Designing a minibinder against Paenibacillus sigma-70

A tyrosine flanked by an isoleucine, a leucine and a phenylalanine marks a largely helical site on the target, RNA polymerase subunit sigma-70 from Paenibacillus. An 85-residue minibinder faces this site with three strands and a loop. All structures and binding effects here are model predictions, not experimental findings.

Target sequence: MKPNITHEQVLRILSGDQVAFTAFYEENRDMLYYQAYRFLKHREDAEDVVQEAYIRIYLNLHTYNFSCRINTWMKRIVKNLCIDRVRRNKSKPHYSIDEQNSEGSNFILETLSDGEKTPDQQVVDNEESKRVLHLVKTMPDQYKNVFLLRFFSDYSLIEIADNLSMEVNTVKSRIFRGRAYLRRKYRVS

Starting binder: SEELIRKIVAKAKEVMRENVKELVELKKEVQSYKFKVEGKNYKLFAIAKEEDGKIMFLAMVWEIDKNGNQRFVVKFQIELEELLQ

Predicted structure:
């Protein structure tokens, strides 16, 4: 299975099916929120970005051609909105620094999802994906970046290895240990 | 309920009509507005775009609870001519 959405689901949403759109929204909202929050570090801003993103996703859904996963396509829309919001905030009067090209708000744009390649087709496990997205913010940093790329950006293991400059076996080990961390942390006594 | 959703849509259209100049002047930019229906708070996100010489609006509405949690309510589209009626 290549994309995590089918042609039928896309057509139902485009035909005005509110139930299909609501399910699509709720299935993907947390993933998009965490990506926006990672950029913006502000809850209200991240929520607004996600809501604006869903308007733009709906307007442009007819252009989605299944050459990448829907998650990757949506994440690019969110990333662009986050970048735009950061740029507008920087142009507030007190902070028009003509700098140095700070690499574009470097603390926000240094996430690994910045300029990343579209991942190969990978089926996202819906149950684990939702749980991992909810818990990823509590993970130690050594696992966090790998999990963000895997579940926020739908990157393949090879693409993660390339982006983090590590070997694929190291990526596999971090996914394995990160999953073990999540199971242990949420085990009820 | 269907009746509450109809009231929410009607109020959202009223807000859009009251702000139609801004929506049309800032085509392709998402605008947001807050409104109330039956004591509950809602946030309208709307965008105007031009296709084939017609101006269309896409709108989405979320309910905002007292804790700031947001729940999707409805989406709709409307042409400028219909909105102004």
């Amino acid at each position: 299975m290549k994309p995590n959405i089918t042609h039928e689901q896309v057509l139902r949403i485009l035909s005005g099916d509110q139930v299909a759109f609501t399910a699509f929204y709720e299935e993907n909202r947390d993933m998009l929120y965490y990506q926006a929050y990672r950029f913006l570090k502000h809850r209200e801003d991240a929520e607004d970005v996600v809501q604006e993103a869903y308007i733009r996703i709906y307007l442009n859904l007819h252009t989605y051609n299944f050459s990448c996963r829907i998650n990757t396509w949506m994440k690019r829309i969110v990333k662009n909105l986050c970048i735009d919001r950061v740029r507008r905030n920087k142009s507030k009067p007190h902070y028009s620094i003509d700098e140095q090209n700070s690499e574009g708000s470097n603390f926000i744009l240094e996430t690994l999802s910045d300029g990343e390649k579209t991942p190969d087709q990978q089926v996202v496990d819906n149950e684990e994906s939702k749980r991992v997205l909810h818990l990823v913010k509590t993970m130690p940093d050594q696992y966090k970046n790998v999990f963000l790329l895997r579940f926020f950006s739908d990157y393949s293991l090879i693409e993660i290895a390339d982006n983090l400059s590590m070997e694929v076996n190291t990526v596999k080990s971090r996914i394995f240990r990160g999953r073990a961390y999540l199971r242990r942390k949420y085990r009820v006594s | 309920s269907e009746e509450l959703i109809r009231k929410i849509v009607a109020k959202a259209k009223e807000v859009m009509r009251e702000n139609v100049k801004e929506l049309v002047e800032l085509k392709k930019e998402v605008q947001s507005y807050k409104f109330k229906v039956e004591g509950k708070n809602y946030k309208l996100f709307a965008i105007a775009k031009e296709e084939d010489g017609k101006i269309m609006f896409l709108a989405m509405v979320w309910e905002i609870d007292k804790n700031g949690n947001q729940r999707f309510v409805v989406k709709f589209q409307i042409e400028l001519e219909e909105l102004l009626q």

Each round makes mutations in the parent sequence, the best binder so far, and is judged against it. Mutated positions always belong to the binder.

1. Would Q70->H/K75->F be expected to raise or lower binding? Raise it greatly, and this becomes the parent sequence. Both positions lie on strand 4. F75 keeps the lysine's backbone hydrogen bond to target Q18 and its packing on target F21 and Y58, and adds packing on target G16 and Q18. H70 still hydrogen-bonds to target Q51 but now only packs against target E47. A ring plausibly suits the aromatic patch better than a charged chain, though either mutation could contribute.

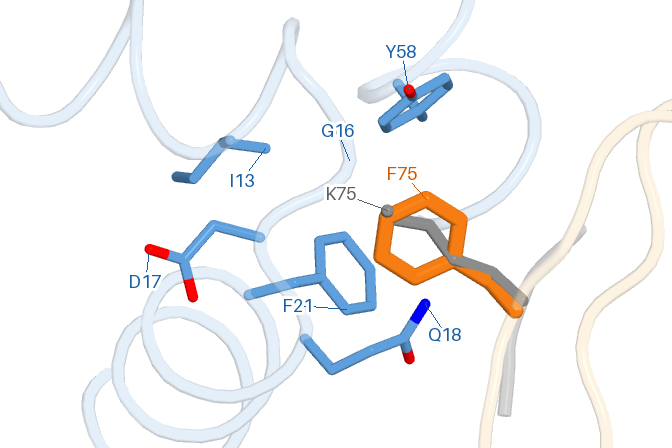
K75->F near target G16, Q18, F21 and Y58, with the old side chain gray, the new one orange and target residues blue. Only one of the repeated predictions is pictured each time, with dashes for its possible hydrogen bonds; the text counts only contacts that most of the models share.

2. Might V30->E/G68->N bind more poorly? Yes, much poorer binding is expected. The loop valine rests on target E52 and I55. Glutamate gains a salt bridge to target R56, but leaves I55 and brings its negative charge close to E52, probably a bad trade. On strand 4, N68 loses the glycine's backbone hydrogen bond to target R43.

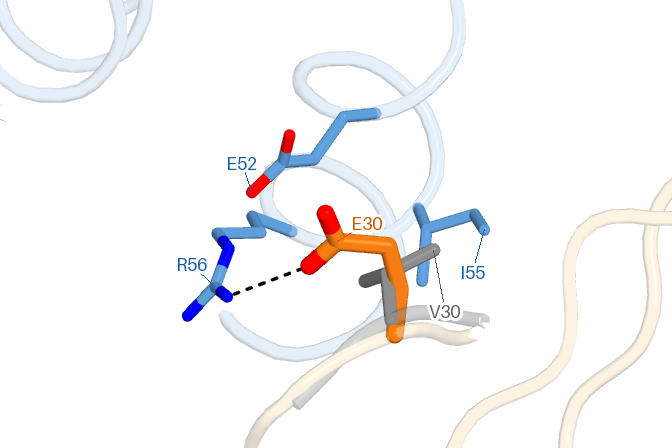
V30->E beside target E52, I55 and R56.

3. Does K43->H/W62->Q weaken or strengthen the predicted association? It weakens it sharply. On strand 2, histidine gives up the lysine's salt bridge to target D48. On strand 3, Q62 hydrogen-bonds to target Y25 and Q51 but lacks the tryptophan's packing on Y25. Polar bonds apparently cannot make up for the missing charge pair and ring.

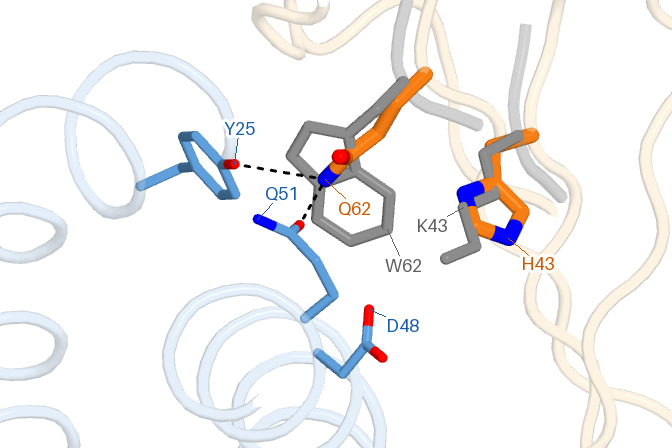
W62->Q and K43->H with target Y25, D48 and Q51.

4. Is L58->V/G68->A predicted to help, hurt or be neutral? It hurts. On strand 3, valine reaches the same target residues as leucine, I55, Y58 and L59, though the shorter chain may fit less snugly. A68 loses the backbone bond to target R43. Either could explain the decline.

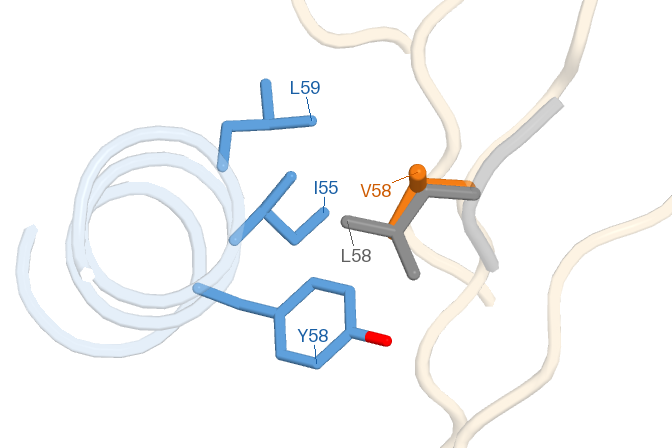
L58->V against target I55, Y58 and L59.

5. Should W62->M/F72->L raise or lower binding? Lower it, most likely. M62 still lies against target Y25 and Q51 but loses the hydrogen bond to Y25. On strand 4, L72 keeps the phenylalanine's partners, target F21, T22 and Y25. Some packing elsewhere also goes, and these smaller side chains probably cover the aromatic surface less well.

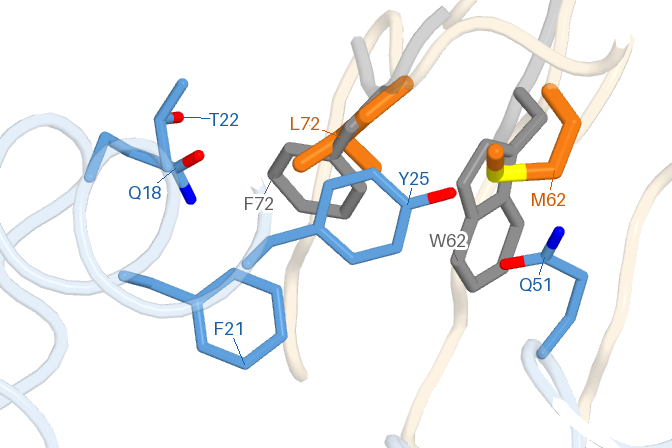
F72->L and W62->M near target F21, T22, Y25 and Q51.

6. Might G68->L/F75->L be a poorer binder? Yes, that is the prediction. L68 preserves the backbone bond to target R43. L75 stays on target F21 and Y58 but no longer packs against target G16 and Q18, which suggests that a greasy side chain also needs breadth here.

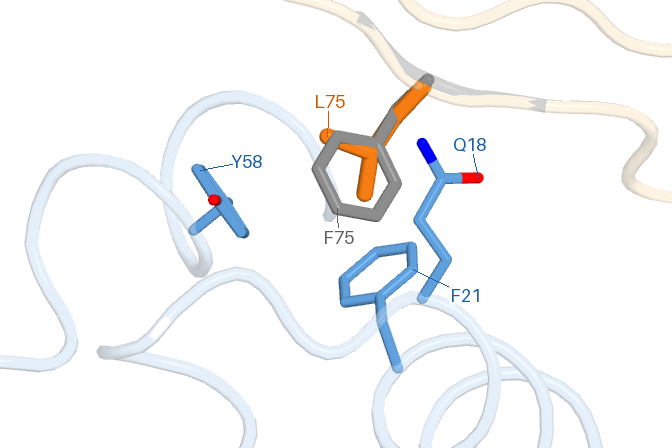
F75->L with target Q18, F21 and Y58, the old binder superimposed on the new pose.

7. Does V30->M/F75->N weaken or strengthen the modelled association? It weakens it greatly. M30 keeps the valine's contacts, although binder I47 comes off target I55. N75 adds a hydrogen bond to target Q18, but of the ring's packing only that on target Y58 survives. A small amide seems a poor cover for this patch.

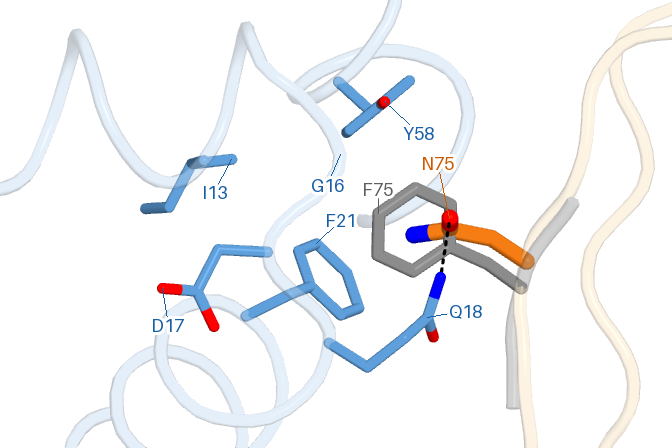
F75->N near target G16, Q18, F21 and Y58.

8. How does K28->L/L58->K rate: helpful, harmful or neutral? Very harmful, by prediction. In the loop, L28 retains the backbone hydrogen bond to target R56. K58 loses the leucine's contact with target I55 and puts a charge beside target Y58 and L59, where shedding water is likely to be costly.

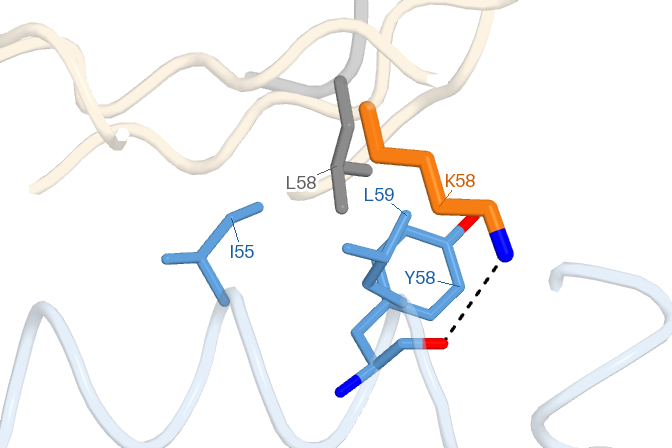
L58->K beside target I55, Y58 and L59.

9. Would E29->N/F72->W be expected to raise or lower binding? Neither; it stays about the same, and the parent sequence is kept. Loop position 29 only grazes target R56 in either form. W72 maintains the packing on target F21, T22 and Y25 and adds a hydrogen bond to T22, so a larger ring appears to fit without clear benefit.

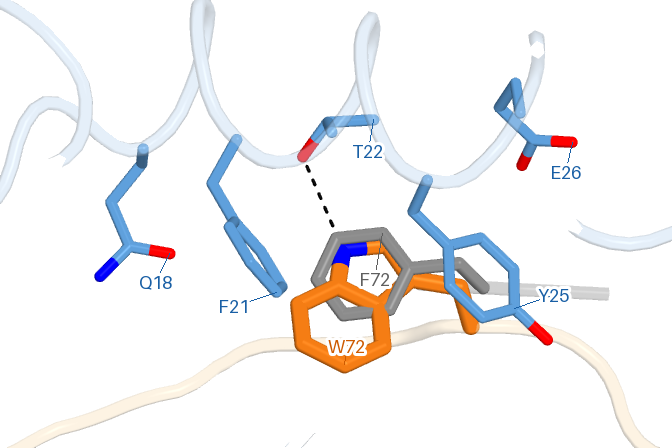
F72->W against target F21, T22 and Y25.

10. Might F45->D/Q77->N bind more poorly? Yes, poorer binding is expected. On strand 2, the phenylalanine covers target Q51 and I55. Aspartate keeps only I55, a nonpolar partner that probably suits a charge badly, and binder W62 loses its bond to target Y25. Position 77, on strand 4, just brushes target Y58 before and after.

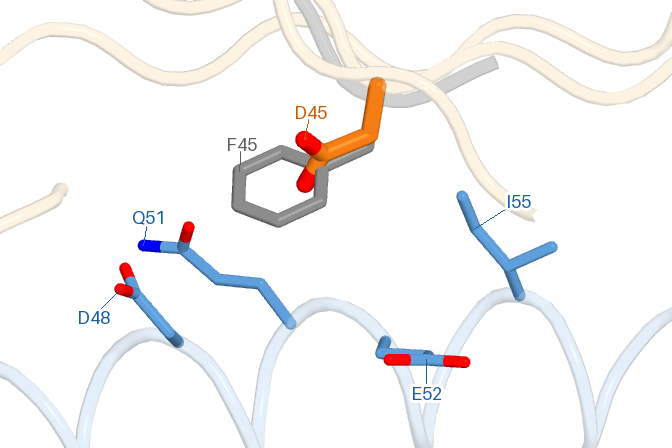
F45->D among target D48, Q51, E52 and I55.

11. Does L58->N/F72->V weaken or strengthen the predicted association? It weakens it severely. The binder can no longer be placed reliably, so its new contacts are unknown. The parent's L58 rests on target I55, Y58 and L59, and its F72 on target F21, T22 and Y25; eroding both hydrophobic anchors may leave too little grip.

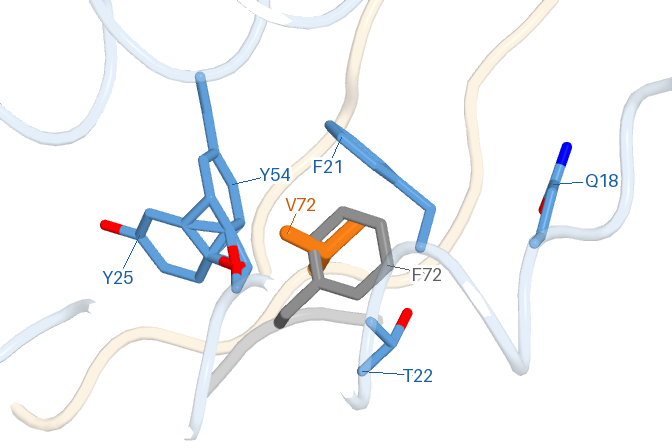
F72->V with target F21, T22 and Y25.

12. Is K28->G/V30->L likely to help, hurt or be neutral? It is predicted to hurt badly. G28 loses the backbone bond to target R56. L30 touches target E52 and I55 as valine does, but binder I47 and L58 both lose contact with I55. As with methionine in round 7, extra bulk at position 30 may displace its neighbors.

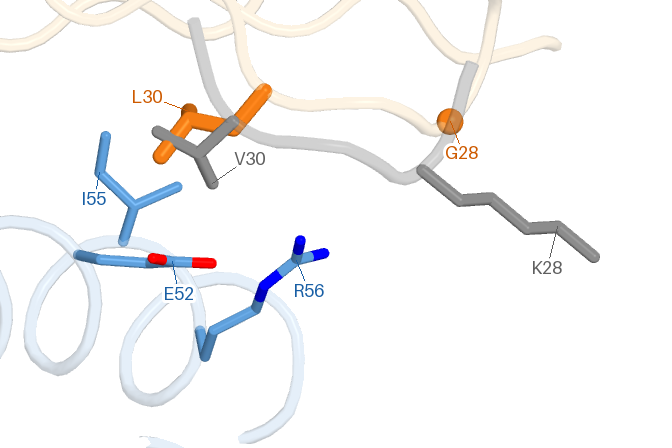
V30->L and K28->G near target E52, I55 and R56.

13. Would K28->G/F45->L be expected to raise or lower binding? Raise it, and both mutations enter the parent sequence. This time G28 keeps the backbone bond to target R56. L45 packs on target Q51 and I55 as phenylalanine does, while binder K43 now packs against and hydrogen-bonds to Q51. The smaller leucine may make room, though its effect is not isolated. The glycine's presence here casts suspicion on V30->L in round 12.

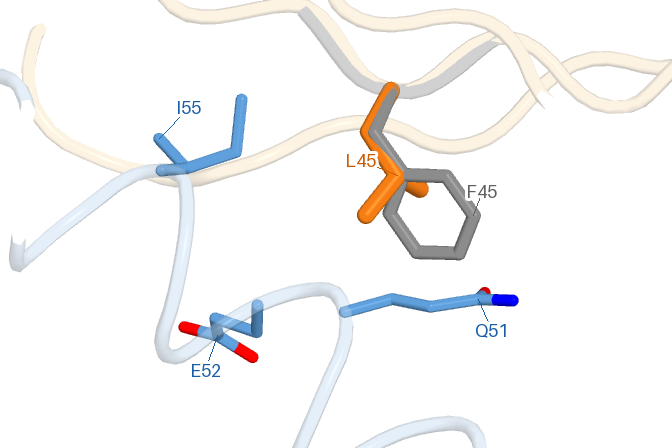
F45->L with target Q51, E52 and I55, the old binder superimposed on the new pose.

14. Might G28->L/W62->H bind more poorly? Yes, far poorer binding is expected. L28 keeps the bond to target R56, and H62 keeps the tryptophan's contacts with target Y25 and Q51, so these positions offer no direct explanation. Elsewhere, binder K43, I47 and L58 each lose some packing, hinting at a shifted fit.

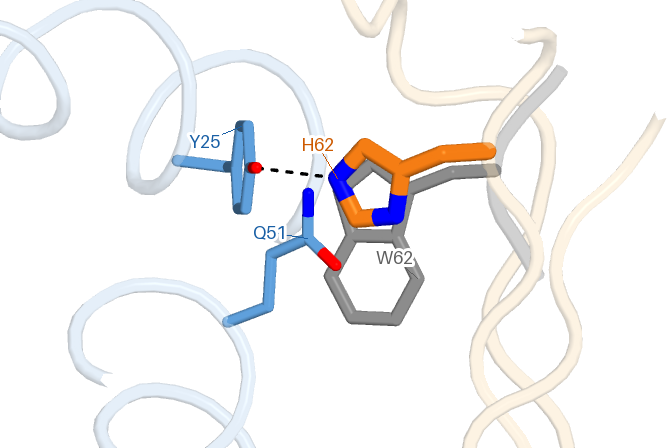
W62->H beside target Y25 and Q51.

15. Does V9->I/R71->K weaken or strengthen the modelled association? It does neither appreciably, and the parent sequence stands. Position 9 on helix 1 and position 71 on strand 4 make no lasting contact with the target before or after, which probably explains why these conservative swaps matter little.

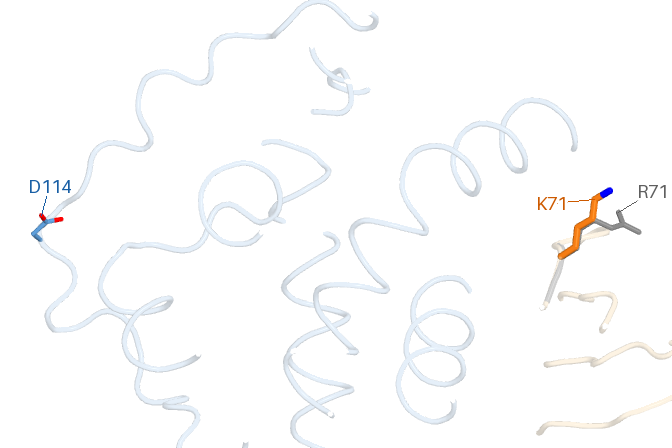
R71->K, shown with target D114.

16. How does K43->L/F75->M rate: helpful, harmful or neutral? Very harmful, by prediction. L43 forfeits both the salt bridge to target D48 and the hydrogen bond to target Q51. M75, like leucine earlier, holds target F21 and Y58 but loses the packing on target G16 and Q18. Both losses probably contribute.

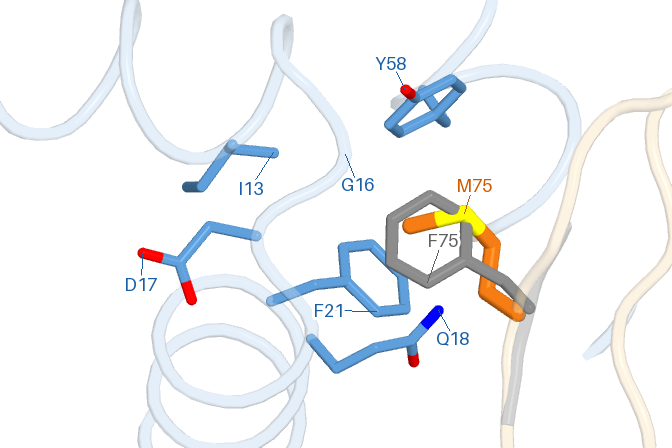
F75->M near target G16, Q18, F21 and Y58.

17. Should K43->R/G68->N raise or lower binding? Neither, most likely, so the parent sequence stays. Arginine preserves the salt bridge to target D48 and the hydrogen bond to target Q51, suggesting that either long, positive side chain serves. G68 has no stable contact in this parent, and N68 merely skims target E44. Its tolerance here points toward V30->E as the trouble in round 2.

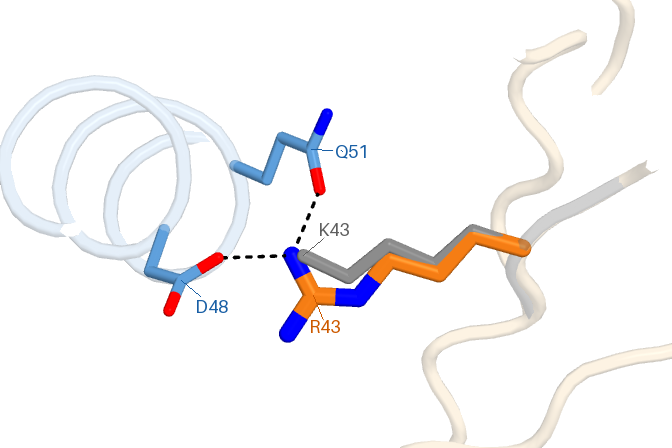
K43->R with target D48 and Q51, the old binder superimposed on the new pose.

18. Might F72->V/Q77->W bind more poorly? Yes, much poorer binding is expected. V72 reaches only target F21, leaving T22 and Y25, and binder W62 loses its bond to Y25. W77 trades the glutamine's hydrogen bond to target Y58 for packing on target Y58, L59 and R183. That added packing apparently fails to offset the losses.

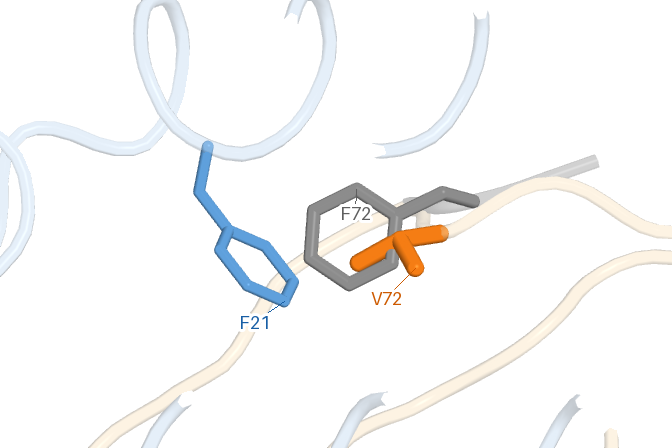
F72->V beside target F21, the old binder superimposed on the new pose.

The best design comes from round 13 and carries K28->G/F45->L/Q70->H/K75->F. It is predicted to bind far better than the starting binder, with a confidently modelled interface.

Final binder: SEELIRKIVAKAKEVMRENVKELVELKGEVQSYKFKVEGKNYKLLAIAKEEDGKIMFLAMVWEIDKNGNHRFVVFFQIELEELLQ

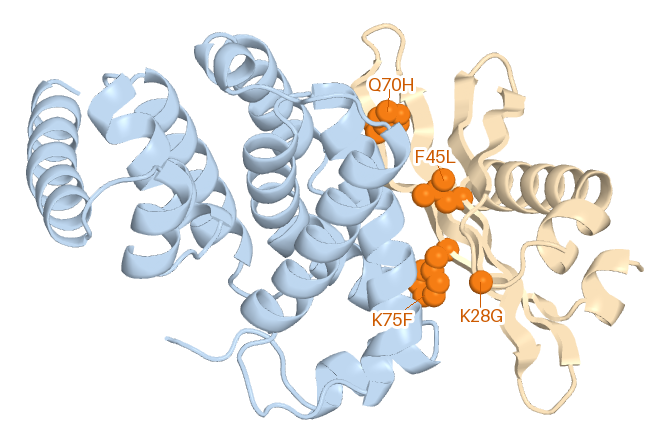
The whole final complex, with the target pale blue, the binder pale orange and side chains that differ from the start as orange spheres.

Since mutations came in pairs, the lessons for single positions are inferences. The predictions favor broad rings over the target's aromatic surface: binder F75 across target G16, Q18, F21 and Y58, phenylalanine or tryptophan at binder 72 on target F21, T22 and Y25, and binder W62 on target Y25 and Q51. Around target I55 and L59 they favor closely fitted aliphatic side chains, namely binder V30, L45, I47 and L58, with the untested M60 spanning the two patches.

At the polar edge, they favor lysine or arginine at binder 43 to meet target D48 and Q51, while binder H70 rests on target E47 and binder 28 bonds to target R56 through its backbone. They disfavor smaller side chains at binder 62, 72 and 75, charged or polar ones at 45 and 58, extra bulk or negative charge at 30, and loss of the positive charge at 43.